User: Which surface of the target does this binder cover? The target is a glutaredoxin family protein from Actinomycetes.

Target sequence: MGNVSATQKTPVVTLMTRAGCPSCATAQTALEAILADYGLTLQVHDVDQLAGDGDPQPRAEYGDRVPVILLDGAEHGYWEVDEDRLRADLHARR

Starting minibinder: QRLSREELKALIRARIEERFRILQERSGDSPKRKALQKEKFQKNLEKHVEFAVDQKIEELEAA

Predicted starting complex, target first:
């Protein structure tokens, strides 16, 4: 009987990565630790794998500056995770 | 027209630097925090640029 509007969605945090990239493993570990506090799962996409699967746009957009962090599809930062800013933005969505 | 490695590197570096500037402009961080971020950015820039250039060349050779 849940009948209230369901248009508000759980925030989605995405990491664009590629093999051998500097800082990608560190960024993933940091994001996973932060998101655990919010009960969120990090979405990880390898831009080369996406291109090989027929979706080359993420590699064209982000491949030159991986790791890239997205919040709800909007670029939040790259190379390093800005923890304070990410937490503030996640709180604002609650 | 084919770009030399040096020309490609300059373009990639410029794109990375432009993105950094945009993100800093959107940030409400203090001037001291922004200076620290810029110092860290500059220390990490060369290794990331070299990786990005190598990956772009591989993409172009595979095409």
């Amino acid at each position: 009987m849940g009948n209230v509007s369901a248009t508000q969605k759980t925030p989605v945090v995405t990491l664009m990565t590629r093999a051998g990239c500097p800082s990608c493993a560190t960024a993933q570990t940091a994001l996973e630790a932060i998101l655990a506090d919010y009960g969120l799962t990090l979405q990880v996409h390898d831009v080369d794998q996406l291109a090989g699967d027929g979706d080359p746009q993420p590699r064209a957009e982000y491949g030159d500056r991986v790791p890239v962090i997205l919040l709800d599809g909007a670029e939040h930062g790259y190379w390093e995770v800005d923890e304070d800013r990410l937490r503030a933005d996640l709180h604002a969505r609650r | 027209q084919r770009l030399s490695r040096e020309e490609l590197k300059a373009l990639i570096r410029a794109r990375i630097e432009e993105r950094f500037r945009i993100l800093q402009e959107r940030s409400g961080d203090s001037p001291k925090r922004k200076a620290l971020q810029k110092e860290k950015f500059q220390k990490n820039l060369e290794k990331h640029v070299e990786f990005a250039v190598d990956q772009k060349i591989e993409e172009l050779e595979a095409a």

Reply: The binder lays two helices across the target's loop from R18 to S23, the loop holding D64 and R65, and the stretch from E75 to D82, which includes the aromatic Y78 and W79. Every structure and binding effect here is computed, not measured.

User: Should N44H, L45V and E59Y go into affinity maturation together?

Reply: No; they are predicted to undermine binding. In the binder's second helix, E59 forms salt bridges with target R18 and R59, whereas tyrosine only rests against R59. H44 just grazes target W79 and E80, where asparagine sat against W79, and V45 keeps leucine's contact with W79. The lost charge pairing is a plausible cause, but this candidate cannot separate the changes.

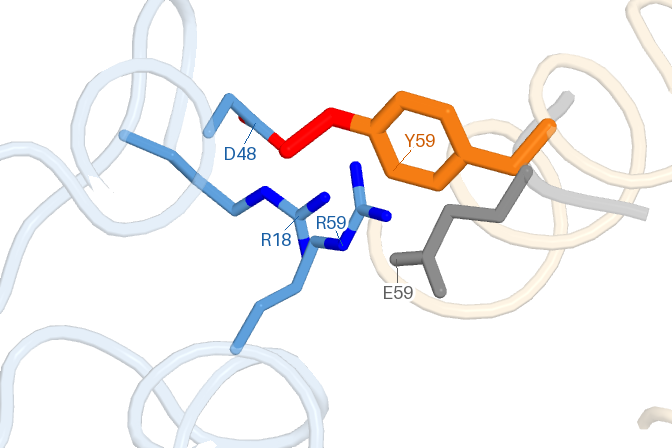
E59Y near target R18, D48 and R59, with the old side chain gray, the new one orange and target residues blue. Only one of the repeated predictions is pictured each time, with dashes for its possible hydrogen bonds; the discussion ignores those that don't recur across predictions.

User: Is E59D alone bad news for binding?

Reply: Yes, the prediction is worse. Aspartate keeps the charge and the salt bridge to target R18, but loses the one to target R59. Being a carbon shorter, it may have more trouble serving both arginines.

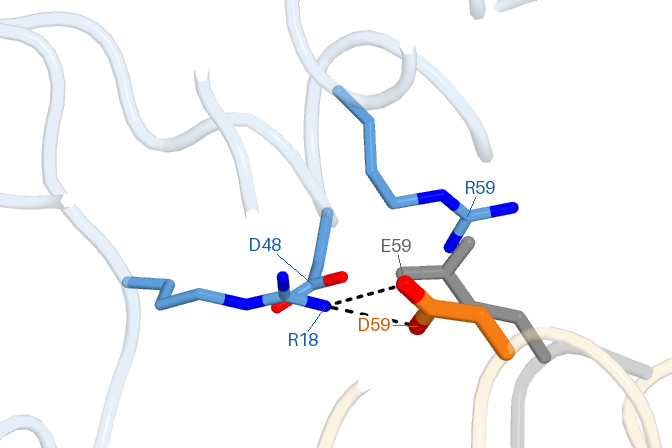
E59D with target R18, D48 and R59.

User: What do R19E, R33V and L45N do to the strength of the complex?

Reply: They are predicted to weaken it greatly, and no reliable binding arrangement emerges. In the starting design, R19 in the first helix pairs with target E75 and lies against R65 and Y78. In the second helix, R33 pairs with target D82 and L45 touches W79. Reversing one charge, removing another and making a hydrophobic contact polar could each contribute.

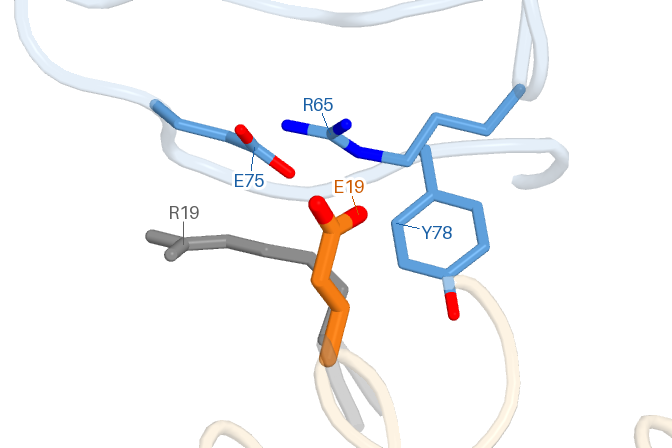
R19E, laid onto the earlier design's pose, with target R65, E75 and Y78.

User: R13K, N44Q and K56R: keep or toss?

Reply: Keep; predicted binding improves, making this the best design so far. The longer Q44 retains asparagine's contact with target W79 and also reaches E80. R56 preserves lysine's salt bridge to target D64, while position 13 in the first helix has no lasting target contact either way. Glutamine's reach may help, though the gain belongs to the set.

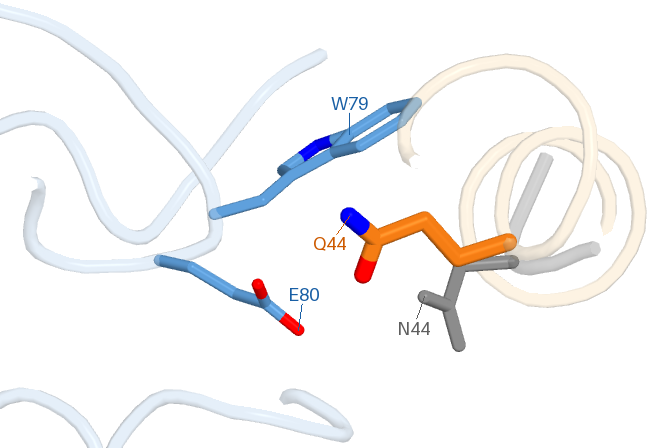
N44Q with target W79 and E80.

User: Any binding benefit from adding K40Y?

Reply: None; it is a predicted liability. K40, in the second helix, forms a salt bridge with target E80. Tyrosine lies against E80 and hydrogen-bonds to it, and binder I16 gains contact with target R65. Even so, a neutral ring seems a poor replacement for a flexible positive side chain beside this acid.

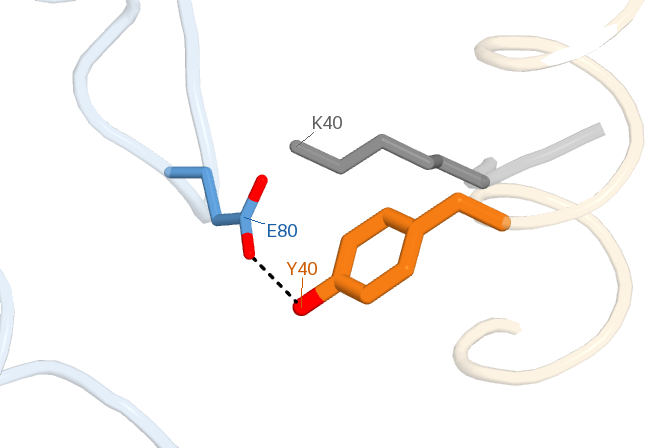
K40Y with target E80.

User: Should R15Q, R19Y and L45F go into the maturation round?

Reply: No; computed binding falls. In the first helix, Q15 gives up arginine's salt bridge to target D64 and hardly meets it. Y19 hydrogen-bonds to target R65 and still touches Y78, but loses the pairing with E75. F45 stays against target W79. Binder I12 and I16 also lose contact with target D64 and Y78, respectively. The missing charge pairs may matter, although no change is isolated.

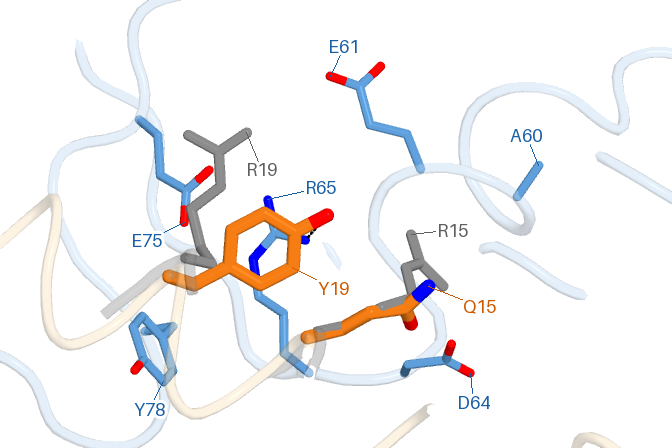
R19Y and R15Q with target A60, E61, D64, R65, E75 and Y78.

User: Is I16F bad news for the complex?

Reply: Yes, very bad news in the prediction. I16, in the first helix, nestles against target Y78 and W79. Phenylalanine keeps W79 and a backbone hydrogen bond to Y78, but otherwise trades Y78 for D64 and R65. Meanwhile, binder I12 comes away from target D64, and L45 from W79. The ring probably fits this spot poorly and disturbs its neighbors.

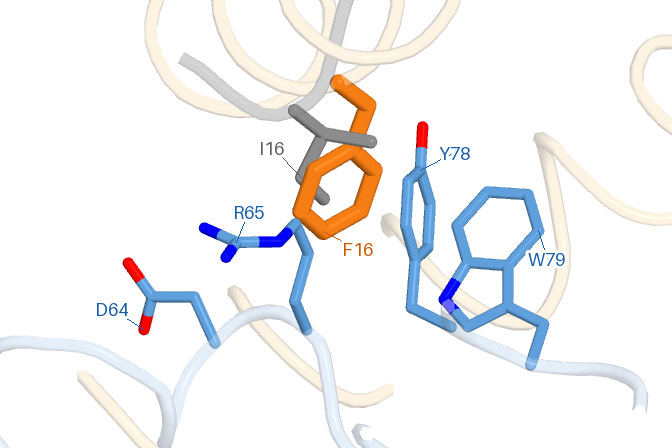
I16F with target D64, R65, Y78 and W79.

User: How do I12E, I16L and E59D affect binding strength?

Reply: They weaken it sharply, by prediction. E12 puts a negative charge against target D64, where isoleucine made an uncharged contact. L16, like phenylalanine, shifts from target Y78 toward R65, and binder L45 again loses W79. D59 reaches both target arginines this time, so the bridge it lost earlier is not the whole story. New contacts from binder F51 to target V66 and from Q55 to R18 do not compensate. Repulsion and altered shape are both plausible causes.

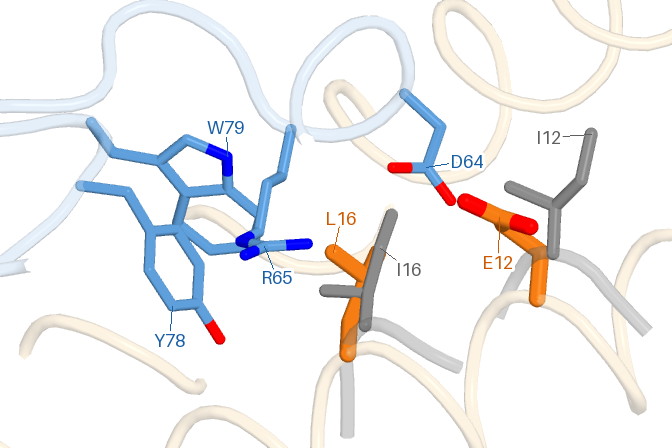
I16L and I12E with target D64, R65, Y78 and W79.

User: L23F: keep or toss?

Reply: Keep; modelled binding improves, and this becomes the best design so far. Leucine, in the first helix, touches only target Y78, whereas phenylalanine spreads along the strand over E75, H76, G77 and Y78. A flat ring probably suits the surface that glycine leaves open. The backbone hydrogen bonding to Y78 passes from binder I16 and F20 to R19, I16 no longer leans on Y78, and the binder's loop residue D29 gains a salt bridge with target R85.

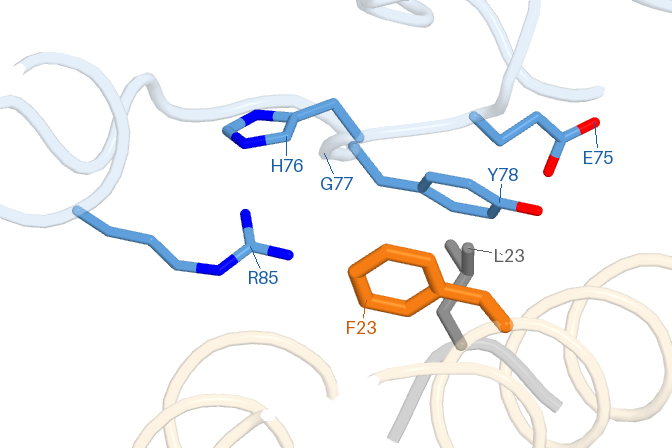
L23F with target E75, H76, G77, Y78 and R85.

User: Does H48Y bring any binding benefit?

Reply: No, it is expected to hurt. H48, in the second helix, touches target P22 and W79 and hydrogen-bonds to the P22 backbone. Tyrosine keeps all of this and adds a hydrogen bond to target S23, while binder K40 pairs with target E80. These contacts don't explain the decline.

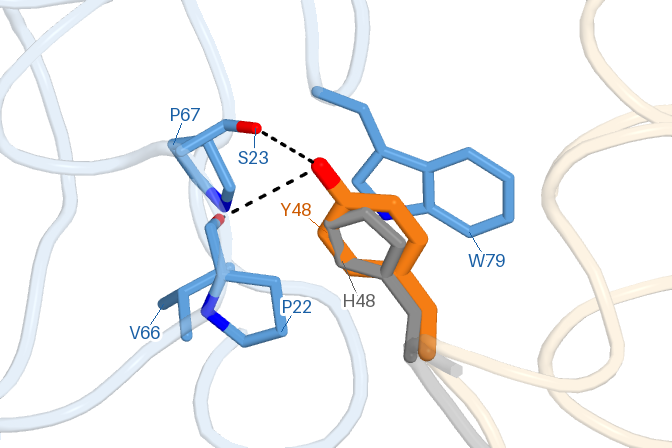
H48Y with target P22, S23, V66, P67 and W79.

User: Do R19D, R33E and Q37D belong in affinity maturation?

Reply: No; they look detrimental to predicted binding. R19 now bridges to target E61 and E75, and aspartate exchanges those for a salt bridge with R65. E33 loses arginine's pairing with target D82 and its contact with R85. D37, also in the second helix, loses glutamine's faint touch on R85. Together, the added acids seem ill suited to the target's own acidic residues.

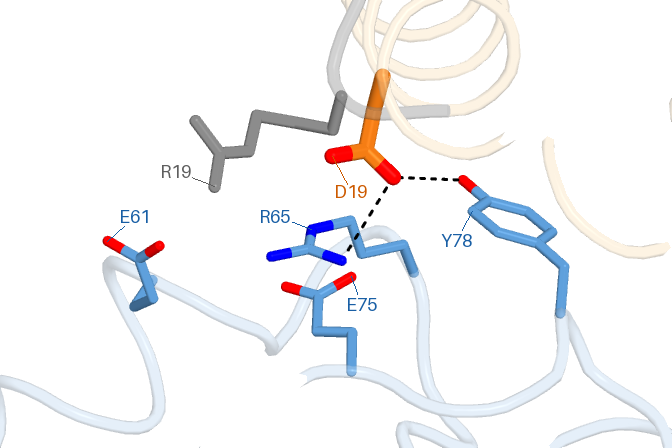
R19D with target E61, R65, E75 and Y78.

User: Is Q55M bad news for binding?

Reply: Neither good nor bad, as computed, so it is not carried forward. Glutamine and methionine both lie against target R18 from the second helix. They are similar in length, which suggests that the polar tip matters little here.

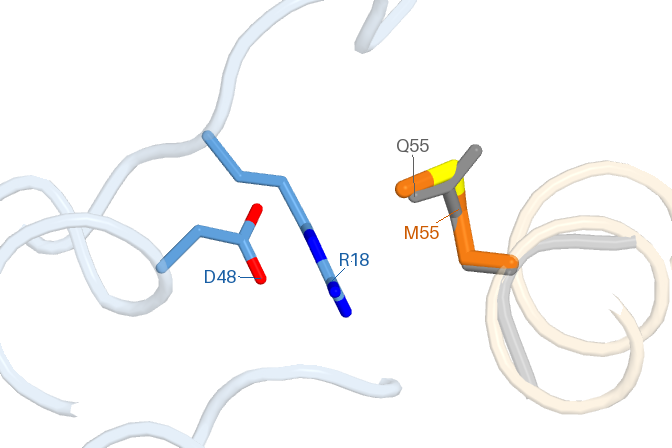
Q55M with target R18 and D48.

User: What do F23L, K40R and Q55M do to the complex?

Reply: They are predicted to weaken it. L23 still touches target G77 and Y78 but lets go of E75 and H76, and binder R19 loses its backbone hydrogen bond to Y78. R40 forms a salt bridge with target E80, which lysine only brushes in the best design so far. M55 stays against target R18. Since leucine and phenylalanine have already been compared alone, losing the ring is the likeliest cause.

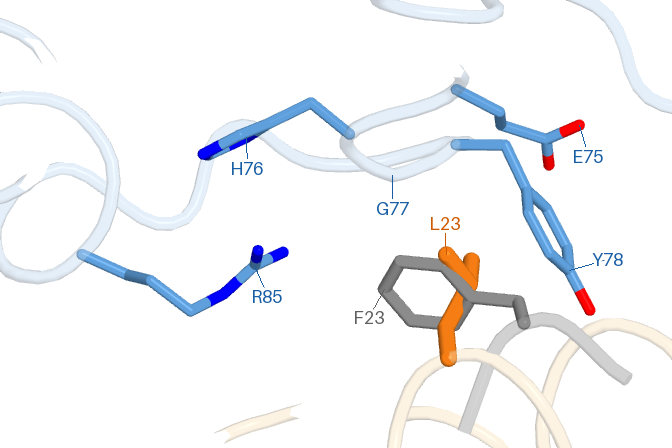
F23L with target E75, H76, G77, Y78 and R85.

User: F20L, K40R and Q55M: keep or toss?

Reply: Either; predicted binding is about the same, and the best design so far stands. In the first helix, F20 only skims target Y78, while leucine settles against Y78 and W79. R40 again pairs with target E80, and M55 touches R18. Binder F41 gains contact with Y78, but R19 loses its hydrogen bond there. This result also points to F23L as the problem in the previous candidate.

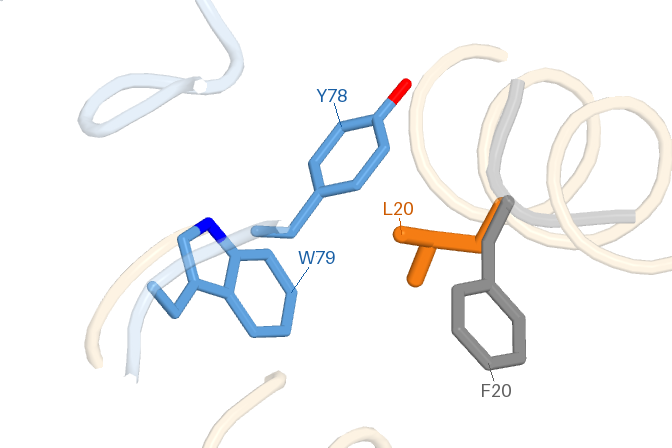
F20L with target Y78 and W79.

User: Any benefit from H48N?

Reply: None; modelled binding worsens. Asparagine keeps target W79 but loses histidine's contact and hydrogen bond with P22. Binder K47 also leaves P22, and R19 loses its bond to target Y78. With both a smaller and a larger replacement faring worse, histidine may be the best-fitting size between the proline and the tryptophan.

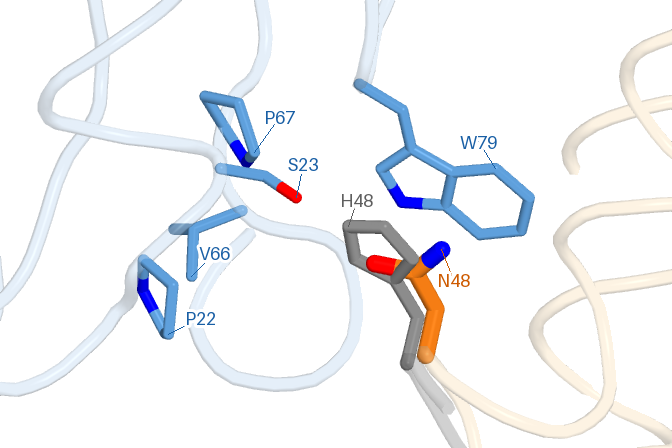
H48N with target P22, S23, V66, P67 and W79.

User: Should F23N, R33M and F51Q go forward to maturation?

Reply: No; they are expected to undermine binding. N23 trades the ring's broad strand contact for a hydrogen bond to target E75. M33 still touches target R85 but cannot form a salt bridge with D82. In the second helix, F51 covers target R18, G20, C21 and P22, whereas glutamine merely brushes S23. Lost aromatic coverage and lost charge may both count.

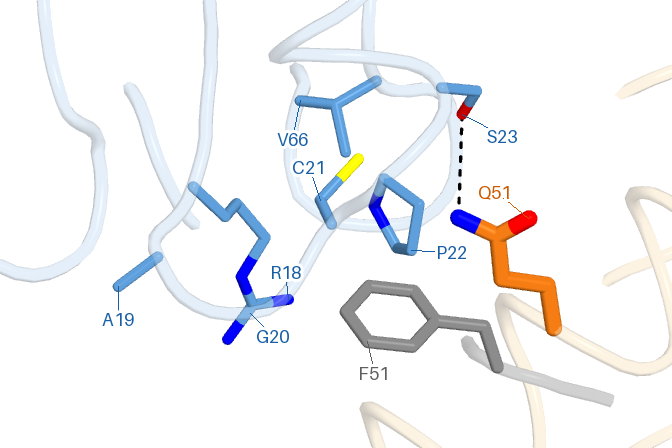
F51Q with target R18, A19, G20, C21, P22, S23 and V66.

User: Are F23Y, R33E and H48N bad news together?

Reply: Yes, predicted binding is far worse. Y23 hydrogen-bonds to target R85 and the H76 backbone, and still touches H76 and Y78, but no longer covers E75 and G77. E33 loses target D82 and R85, and N48 again loses P22. H48N is already unfavorable alone, so tyrosine's own effect remains unclear.

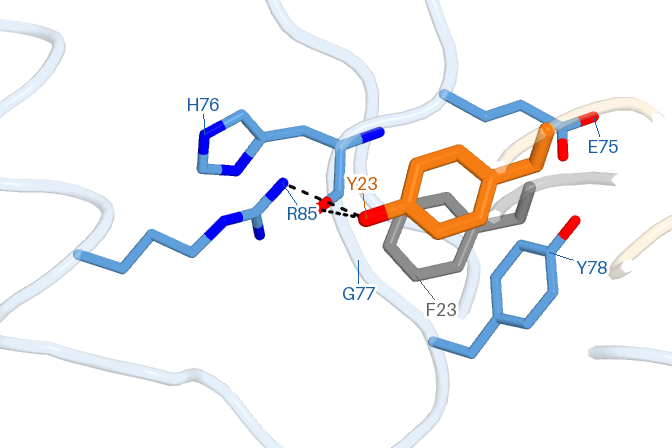
F23Y with target E75, H76, G77, Y78 and R85.

User: What does R19K do to binding strength?

Reply: Nothing notable in the prediction, so arginine stays. Lysine keeps the salt bridge to target E61 and the contact with R65, while losing the E75 bridge and the backbone hydrogen bond to Y78. Positive charge here may matter more than those particular bonds.

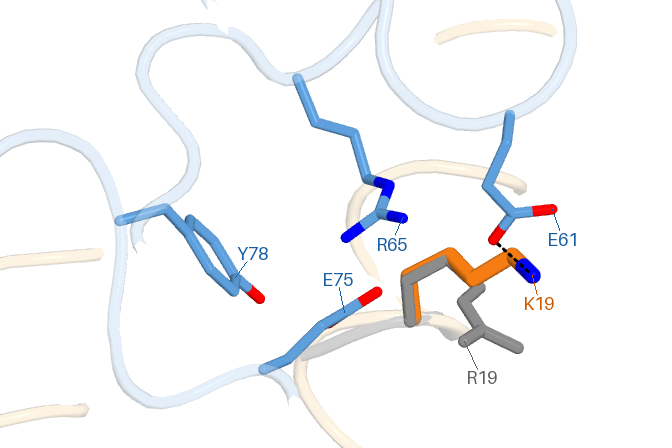
R19K with target E61, R65, E75 and Y78.

User: K40R by itself: keep or toss?

Reply: Either; computed binding is essentially unchanged, and lysine stays. Both side chains only graze target E80 here, so the salt bridge seen in earlier R40 candidates is not dependable. Binder R15 gains a hydrogen bond to the backbone of target A60, with no evident payoff.

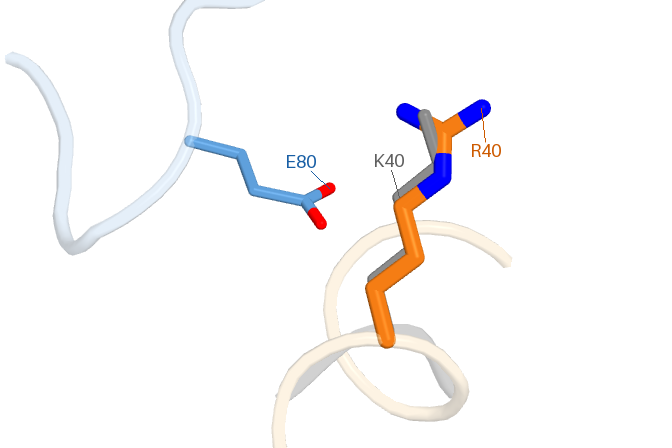
K40R with target E80.

User: Which design is best overall?

Reply: The one carrying R13K, L23F, N44Q and K56R. Its predicted binding is far better than the starting design's, and its interface is modelled with confidence.

Final sequence: QRLSREELKALIKARIEERFRIFQERSGDSPKRKALQKEKFQKQLEKHVEFAVDQRIEELEAA

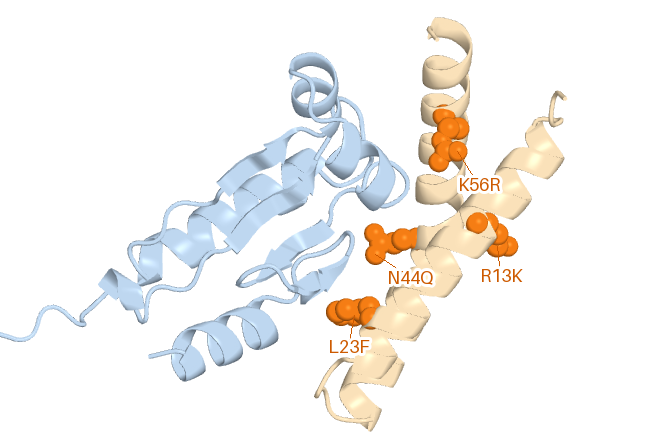
The whole final complex, with the target pale blue, the binder pale orange and side chains that differ from the start as orange spheres.

User: What does this target want from a binder?

Reply: The predictions favor closely fitting side chains around the target's aromatic residues: phenylalanine at binder position 23 along the strand from E75 to Y78, isoleucine at 16 against W79, and histidine at 48 between P22 and W79. With evidence only from combined changes, they also favor phenylalanine at 51 over the loop from R18 to P22, and glutamine at 44 reaching W79 and E80.

Around these, they favor complementary charges: glutamate at binder position 59 for target R18 and R59, a positive residue at 19 near E61 and E75, and lysine or arginine at 40 near E80. The best design also pairs R33 with target D82, R56 with D64 and D29 with R85. Positions 20 and 55 appear more tolerant.

The predictions disfavor a ring at binder position 16, tyrosine at 40 or 48, shorter side chains at 23, 48 or 59, and combinations that put acids at 12, 19 or 33, facing the target's own acids. An added hydrogen bond is no guarantee of better predicted binding.